Q: What is the target, and what is the binder?

A: The target is a bacterial protein of the SprA-related family, possibly just one domain of it. The binder is a nanobody of 124 residues.

Q: Here is the target sequence: MKIVLNAIGGNSYTVTSAPLDNKKTENIITDPKIQQEISKLQATDSKVRAHEMAHQAAGGGFAGAPSYTTVKGPDGKEYAVGGEVPIKIVKGKTPDETIKNMRQIKAAALAPADPSPQDLKVAQTADLIASKAEQEKNQQNSNDTQTTHKIDFYA

And here is the starting nanobody: QVKLEESGGGSVQTGGSLRLTCAASGRTSSIKAMGWFRQAPGKEREFVSGILWKEGITGYADSVKGRFTISRDNAKNTVDLQMNSLKPEDTAIYYCAASSSYSIGKSEEYYEYWGQGTQVTVSS

In silico complex, binder last:
């Protein structure tokens, strides 16, 4: 409301004739309670994005793009309040490749400081698959005893 | 562990309202997020709404924004879903879910604890 001049114009419902949305947004943003809400959203957004970026950084080709759950704050901006990175569980062509893949998948799943229950499930699955591949490797090595010395000489 | 029990389901006419309550008991100190999912006959279970337990920050599926409100009561260890302007498409079994993760996930795999579900039926 304008200073003295708008008070002279006194209307019974001047609130409904408020200016453009920008002025409402500006008033909301200066309210200390609204600023506290924005600060909470900003802190949560940073934490969620850092969590998902840790998955991506550790995941190599096994981590996909992050997907975020967002909410619009009172300032009109979008804030992440949840997120997930799909982590593919992919066996290799050999037991050795499978073990290597599962180690990276596990590292990607456990990369954040505070892994989710879904992350822990992915890590557990990777461990089980790596264990089975280790068993297959031992059986394969037993069957291929005549080739091991040739490979060693060239490596 | 954590036990979740839903209540408040029932039948209402289109345009009506219902309030669902989920009570958490057991080792509830590990809960960081809670939410509601629903499953209509013959369909996949889908995210409805979630809340970060400590912060009180909420999220909603687009189909329910403006009609549903999630809230929590930390002292009672309850989460409520106030459902207004109900439509026949809202007919489903509604499940309460809880996670030890600091995040509102839309995927049901994000949640490690689940209630038994409560039926909501919206008639034309």
């Amino acid at each position: 409301m304008k200073i003295v001049l708008n008070a002279i114009g006194g209307n019974s419902y001047t609130v409904t004739s408020a200016p453009l949305d920008n002025k409402k947004t500006e008033n909301i943003i200066t309210d200390p309670k609204i600023q506290q809400e924005i600060s909470k959203l900003q802190a949560t957004d940073s934490k969620v994005r850092a969590h998902e970026m840790a998955h991506q950084a550790a995941g190599g080709g096994f981590a996909g793009a992050p997907s975020y759950t967002t909410v619009k704050g009172p300032d009109g901006k979008e804030y992440a309040v949840g997120g997930e990175v799909p982590i593919k569980i992919v066996k290799g062509k050999t037991p050795d490749e499978t073990i290597k893949n599962m180690r990276q998948i596990k590292a990607a799943a456990l990369a954040p400081a505070d892994p989710s229950p879904q992350d822990l499930k992915v890590a557990q699955t990777a461990d089980l698959i790596a264990s089975k591949a280790e068993q297959e490797k031992n059986q394969q090595n037993s069957n291929d005893t005549q080739t091991t010395h040739k490979i060693d000489f060239y490596a | 562990q954590v036990k979740l029990e839903e209540s408040g389901g029932g039948s209402v006419q289109t345009g009506g309202s219902l309030r669902l309550t989920c009570a958490a008991s057991g080792r509830t100190s590990s809960i960081k997020a809670m939410g509601w999912f629903r499953q209509a006959p013959g369909k996949e279970r889908e995210f409805v709404s979630g809340i970060l337990w400590k912060e009180g920050i909420t999220g909603y599926a687009d189909s329910v924004k403006g009609r549903f409100t999630i809230s929590r009561d930390n002292a009672k260890n309850t989460v409520d879903l106030q459902m207004n302007s109900l439509k026949p498409e809202d007919t489903a079994i509604y499940y309460c879910a809880a996670s030890s993760s600091y995040s509102i996930g839309k995927s049901e795999e994000y949640y490690e604890y689940w209630g038994q579900g409560t039926q909501v039926t919206v008639s034309s």

Where do they meet?

A: The target's site takes in helix residues such as K40, L41, T44, H51, P117 and Q118, strand residues such as T69, V81, G83 and E84, and loop residues D114 and S116. The nanobody reaches it with CDR2 and CDR3. Numbering runs straight along each chain, with no antibody scheme. All structures and outcomes here are computer predictions, unconfirmed by experiment.

Q: Edits are at nanobody positions, and each mutant is compared with the best design so far, the parent sequence. Should S to T at position 103 be avoided?

A: Yes, predicted binding drops. In the parent sequence, this CDR3 serine hydrogen-bonds to the backbone of target G83. With threonine, the nanobody cannot be placed reliably. The hydroxyl is still available, so the added methyl group may crowd a close approach to the strand. Serine stays.

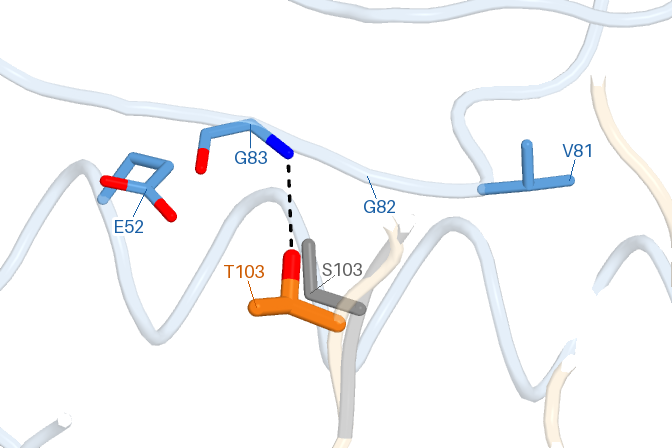
S to T at position 103 near target V81, G82 and G83, with the old side chain in gray, the new one in orange and target residues in blue. In every panel, a dashed line is a polar contact in that particular model; the description keeps to bonds found in a majority of the models.

Q: If S to T at position 100 were adopted, would it be worth keeping?

A: Not especially; predicted binding barely changes. The CDR3 serine only grazes target P117, and threonine makes no consistent contact. Nanobody Y102 picks up a contact with target T44, to no evident benefit. The edit is left out.

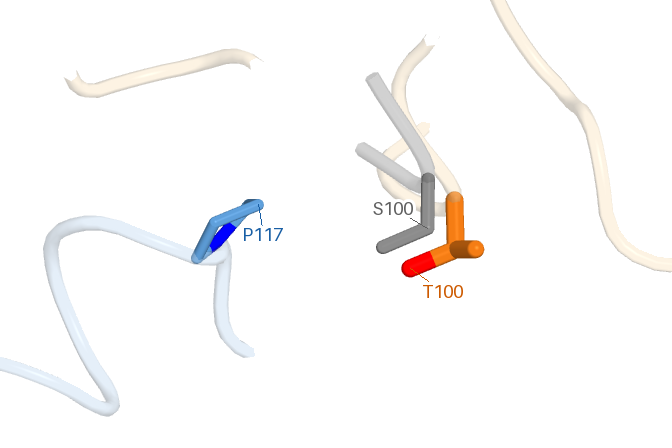
S to T at position 100, with target P117.

Q: With E to Y at position 109, is binding tightened or loosened?

A: Seemingly neither, in the prediction. Glutamate and tyrosine both just brush target Q118, although the nanobody shifts its placement. This CDR3 position probably lies too near the rim for charge or ring to matter much. The parent sequence is unchanged.

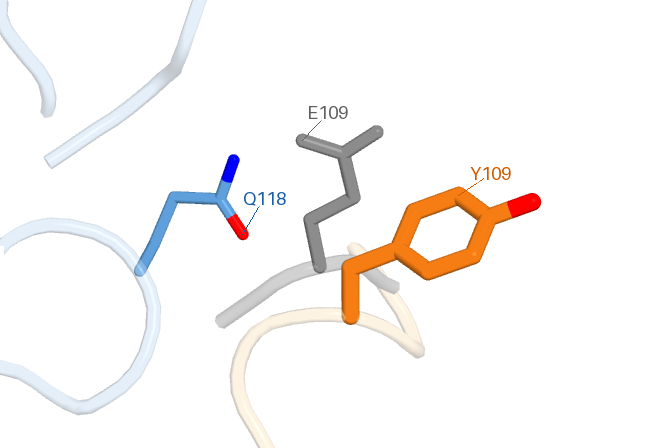
E to Y at position 109, with target Q118.

Q: Does S to Y at position 101 weaken binding?

A: No, it is predicted to strengthen it. The short CDR3 serine hardly reaches target S116 and P117. Tyrosine rests against both, and also lies against target H51 and hydrogen-bonds to it. The ring plausibly fills space that serine leaves empty while carrying a hydroxyl out to a polar partner. This mutant becomes the parent sequence.

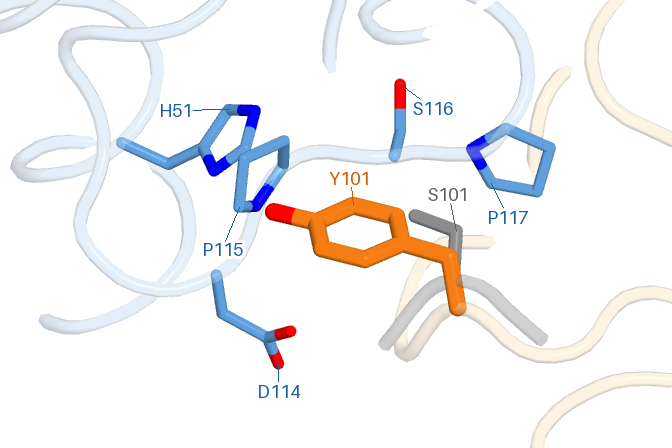
S to Y at position 101, with target H51, D114, S116 and P117.

Q: Could Y to K at position 110 weaken the interaction with the target?

A: Unlikely; the prediction is that it strengthens it. The CDR3 tyrosine lies against target E84 and Q118, while lysine keeps only the E84 contact. A positive charge may suit that acidic neighbor, but no salt bridge appears, so the contacts do not fully explain the gain. K110 is carried forward.

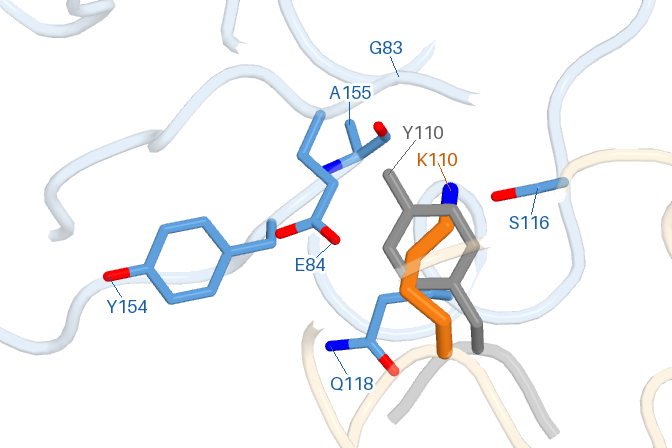
Y to K at position 110, with target G83, E84 and Q118.

Q: Where does the mutant with Y to R at position 101 stand relative to the parent sequence?

A: Behind it in predicted binding. In the current parent sequence, tyrosine hydrogen-bonds to target H51 and D114 and sits against H51 and S116. Arginine keeps the S116 contact but turns to a salt bridge with target E52 and a hydrogen bond to the G83 backbone.

Elsewhere, nanobody Y102 gains contact and a hydrogen bond with target T44, while nanobody I104 loses its backbone bond to target T69. The new bonds apparently fail to repay those lost, and tyrosine stays.

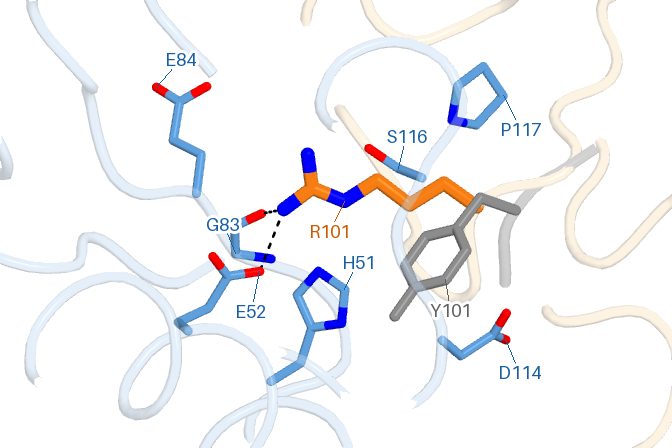
Y to R at position 101, with target H51, E52, G83, D114 and S116.

Q: Should I to Q at position 57 be avoided?

A: No, it boosts predicted binding. This CDR2 isoleucine nestles against target K40, L41, T44 and V81. Glutamine still lies against L41, T44 and V81, and adds hydrogen bonds to T44 and the K40 backbone. The patch mixes greasy and polar groups, which probably favors a side chain with a carbon stem and an amide tip. Q57 joins the parent sequence.

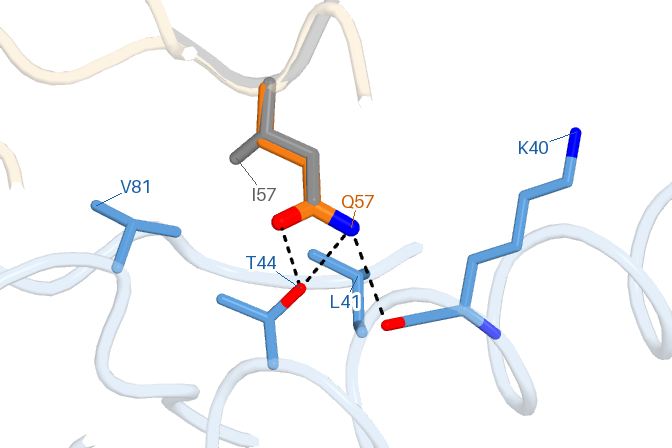
I to Q at position 57, with target K40, L41, T44 and V81.

Q: If I to Y at position 104 were adopted, would it be worth keeping?

A: No, predicted binding declines steeply. This CDR3 isoleucine hydrogen-bonds through its backbone to target T69 and the V81 backbone, and it fits against both residues. The tyrosine mutant has no dependable bound arrangement. A large ring may be unable to fit while the backbone stays so close to the strands. Isoleucine is retained.

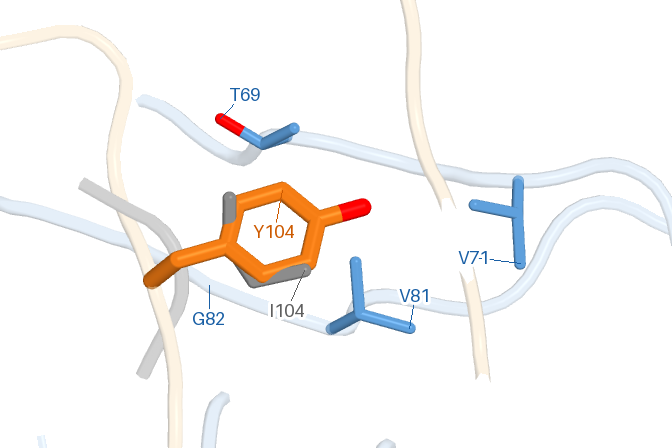
I to Y at position 104, with target T69, V71 and V81.

Q: With G to S at position 105, is binding tightened or loosened?

A: Neither, by the look of the prediction. The CDR3 glycine skims target E84, and serine forms a hydrogen bond to it. However, nanobody S107 loses its own bond to E84, nanobody K110 moves from E84 to target Q118, and nanobody I104 loses its close fit against target T69. The new bond looks like a trade with no net gain, so glycine remains.

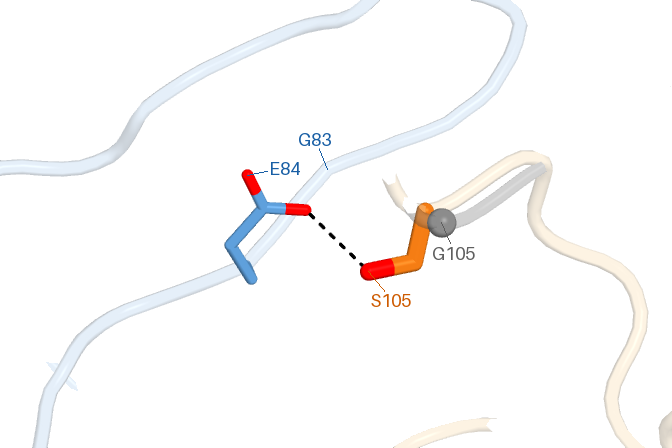
G to S at position 105, with target G83 and E84.

Q: Does K to G at position 106 weaken binding?

A: Yes, by a large predicted margin. The CDR3 lysine lies against target T69, whereas glycine only brushes T69 and E84. Nanobody Y101 also loses its hydrogen bond to target D114, and nanobody I104 no longer nestles against T69. Removing the side chain takes away contact surface and may also loosen the loop. The edit is dropped.

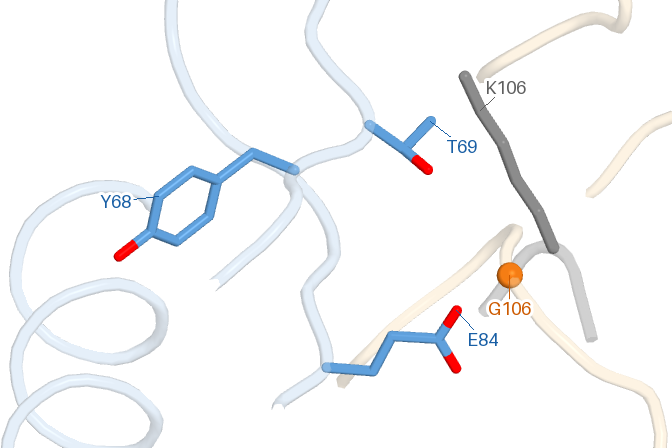
K to G at position 106, with target Y68, T69 and E84.

Q: Could K to L at position 106 weaken the interaction?

A: Yes, it is predicted to, though less severely than glycine. Leucine preserves the contact with target T69 and adds a hydrogen bond from its backbone to target E84, so the contacts do not account for the decline. Taken with glycine, this suggests that bulk helps but that lysine's length or charge matters too. Lysine stays.

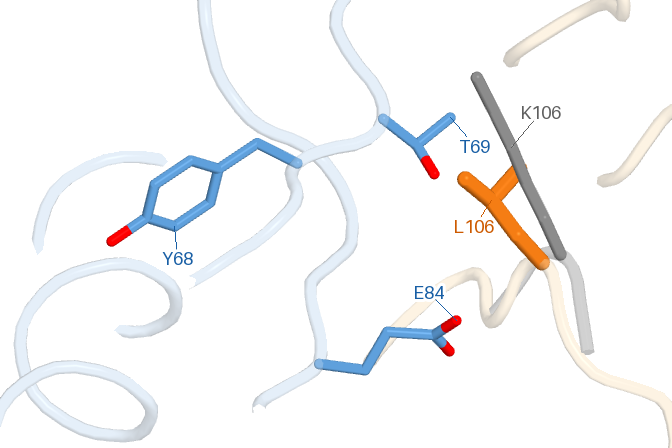
K to L at position 106, with target Y68, T69 and E84.

Q: Now that the parent sequence carries Q57, where does Y to R at position 101 stand relative to it?

A: Behind it, according to the prediction. Tyrosine here contacts target H51, D114, S116 and P117, with hydrogen bonds to H51 and D114. Arginine keeps the H51 bond and the contacts with H51 and S116, but lets go of D114 and P117.

Elsewhere, nanobody L52 meets target V81, nanobody E55 forms a salt bridge with target K40, and nanobody Y102 leaves target K47. Both arginine mutants lack the D114 bond, which hints that it is part of tyrosine's advantage. Y101 is kept.

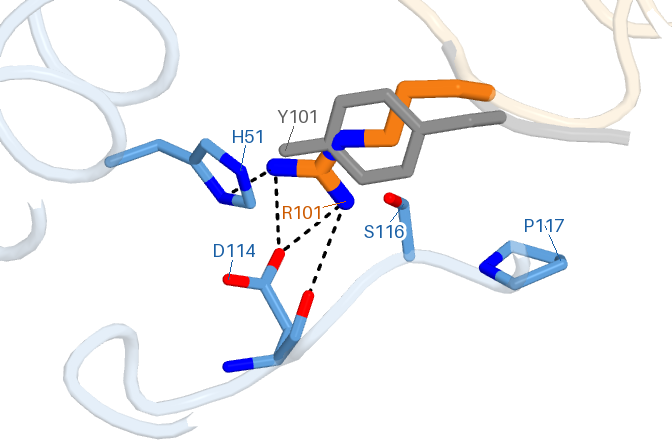
Y to R at position 101, with target H51, D114, S116 and P117.

Q: Should E to D at position 55 be avoided?

A: No, predicted binding improves. The CDR2 glutamate makes only a glancing contact with target T44, while aspartate settles against target K40. Nanobody L52 also gains contact with target V81, and nanobody Y102 loses contact with target K47. The shorter acid may let CDR2 sit more snugly beside the positive lysine, although no salt bridge is seen. D55 enters the parent sequence.

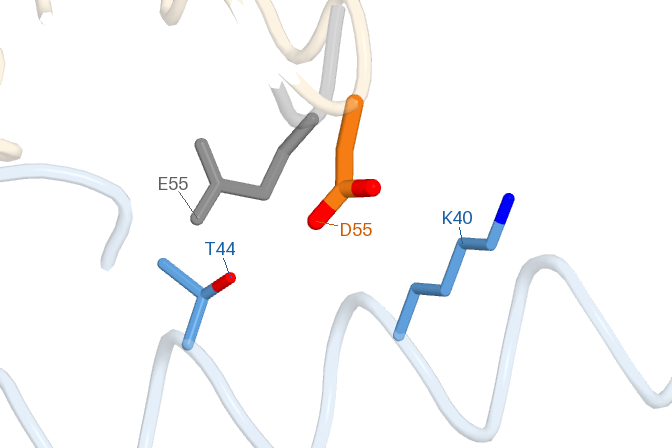
E to D at position 55, with target K40 and T44.

Q: If S to Y at position 103 were adopted, would it be worth keeping?

A: No, predicted binding falls sharply. Serine makes its hydrogen bond to the target G83 backbone, while the tyrosine mutant has no trustworthy placement. Threonine and tyrosine both offer a hydroxyl and both fare worse, so small size is probably essential here. Serine stays.

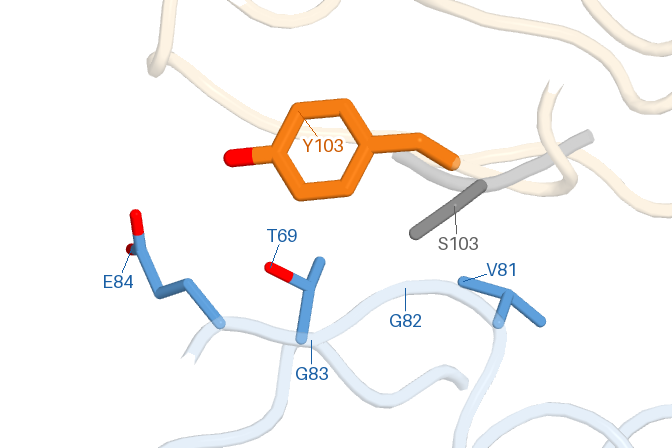
S to Y at position 103, with target V81, G82, G83 and E84.

Q: With Y to K at position 102, is binding tightened or loosened?

A: Seemingly neither; the prediction is about level. In this parent sequence the CDR3 tyrosine only skims target T44, and lysine finds no lasting partner. Nanobody L52 loses its contact with target V81 at little apparent cost. Position 102 seems to contribute little, and the edit is not adopted.

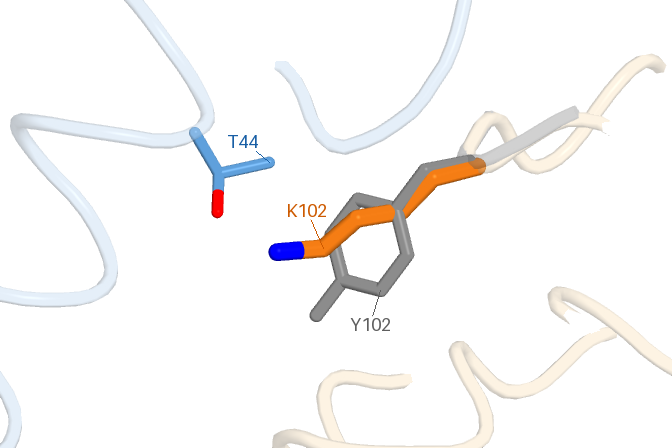
Y to K at position 102, with target T44.

Q: Does G to K at position 59 weaken binding?

A: Yes, greatly, in the prediction. This CDR2 glycine is only lightly in contact with target T69, yet lysine leaves the complex without a convincing arrangement. There may be no room for a long side chain, or the loop may need glycine's backbone freedom; the contacts cannot tell these apart. Glycine is retained.

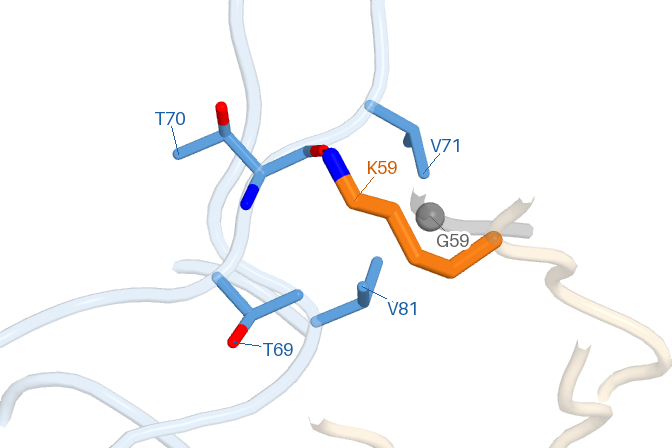
G to K at position 59, with target T69, T70, V71 and V81.

Q: With D55 now in the parent sequence, could I to Y at position 104 weaken the interaction?

A: Yes, a large loss is predicted, as before. Isoleucine still fits against target T69 and V81 and bonds to them through its backbone, and tyrosine again gives no reliable placement. The repeat supports a tight limit on size here, and isoleucine stays.

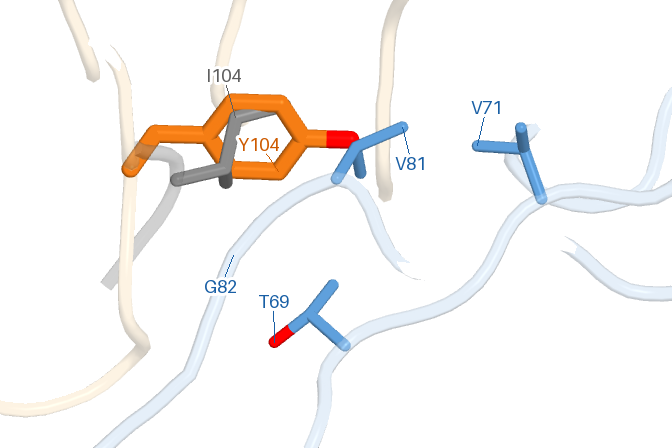
I to Y at position 104, with target T69, V71 and V81.

Q: Which design comes out best overall?

A: The one combining E to D at position 55, I to Q at position 57, S to Y at position 101 and Y to K at position 110. It is predicted to bind far better than the starting nanobody, and its interface is modelled with confidence.

Its sequence is: QVKLEESGGGSVQTGGSLRLTCAASGRTSSIKAMGWFRQAPGKEREFVSGILWKDGQTGYADSVKGRFTISRDNAKNTVDLQMNSLKPEDTAIYYCAASSYYSIGKSEEKYEYWGQGTQVTVSS

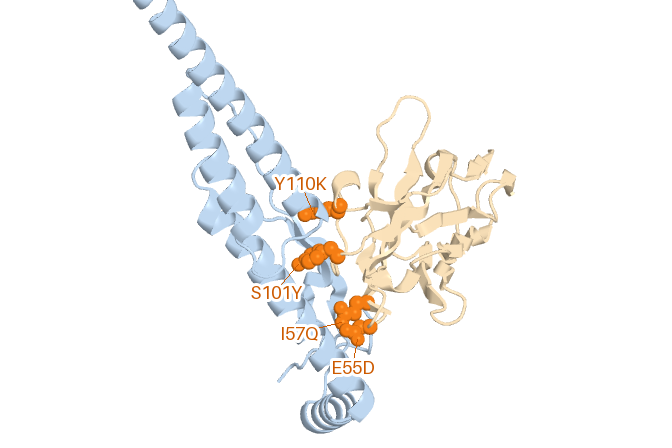
The whole final complex, with the target in pale blue, the nanobody in pale orange and the side chains that differ from the start as orange spheres.

Q: What does this target want from a binder?

A: The predictions favor a CDR3 held close to the target's strands, with a small serine at 103 bonding to target G83, isoleucine at 104 against target T69 and V81, and lysine at 106 along T69. They favor tyrosine at 101, reaching target H51, D114 and S116. Lysine is preferred to tyrosine at 110, where it ends up against target Q118, while nanobody S107 bonds to target E84.

In CDR2, they favor a short acid at 55 beside target K40, and glutamine at 57 to combine surface contact with hydrogen bonds to the K40 backbone and T44.

They argue against larger side chains at 103, tyrosine at 104, lysine at 59, arginine at 101, and glycine or leucine at 106. The edits tried at 100, 102, 105 and 109 make little predicted difference.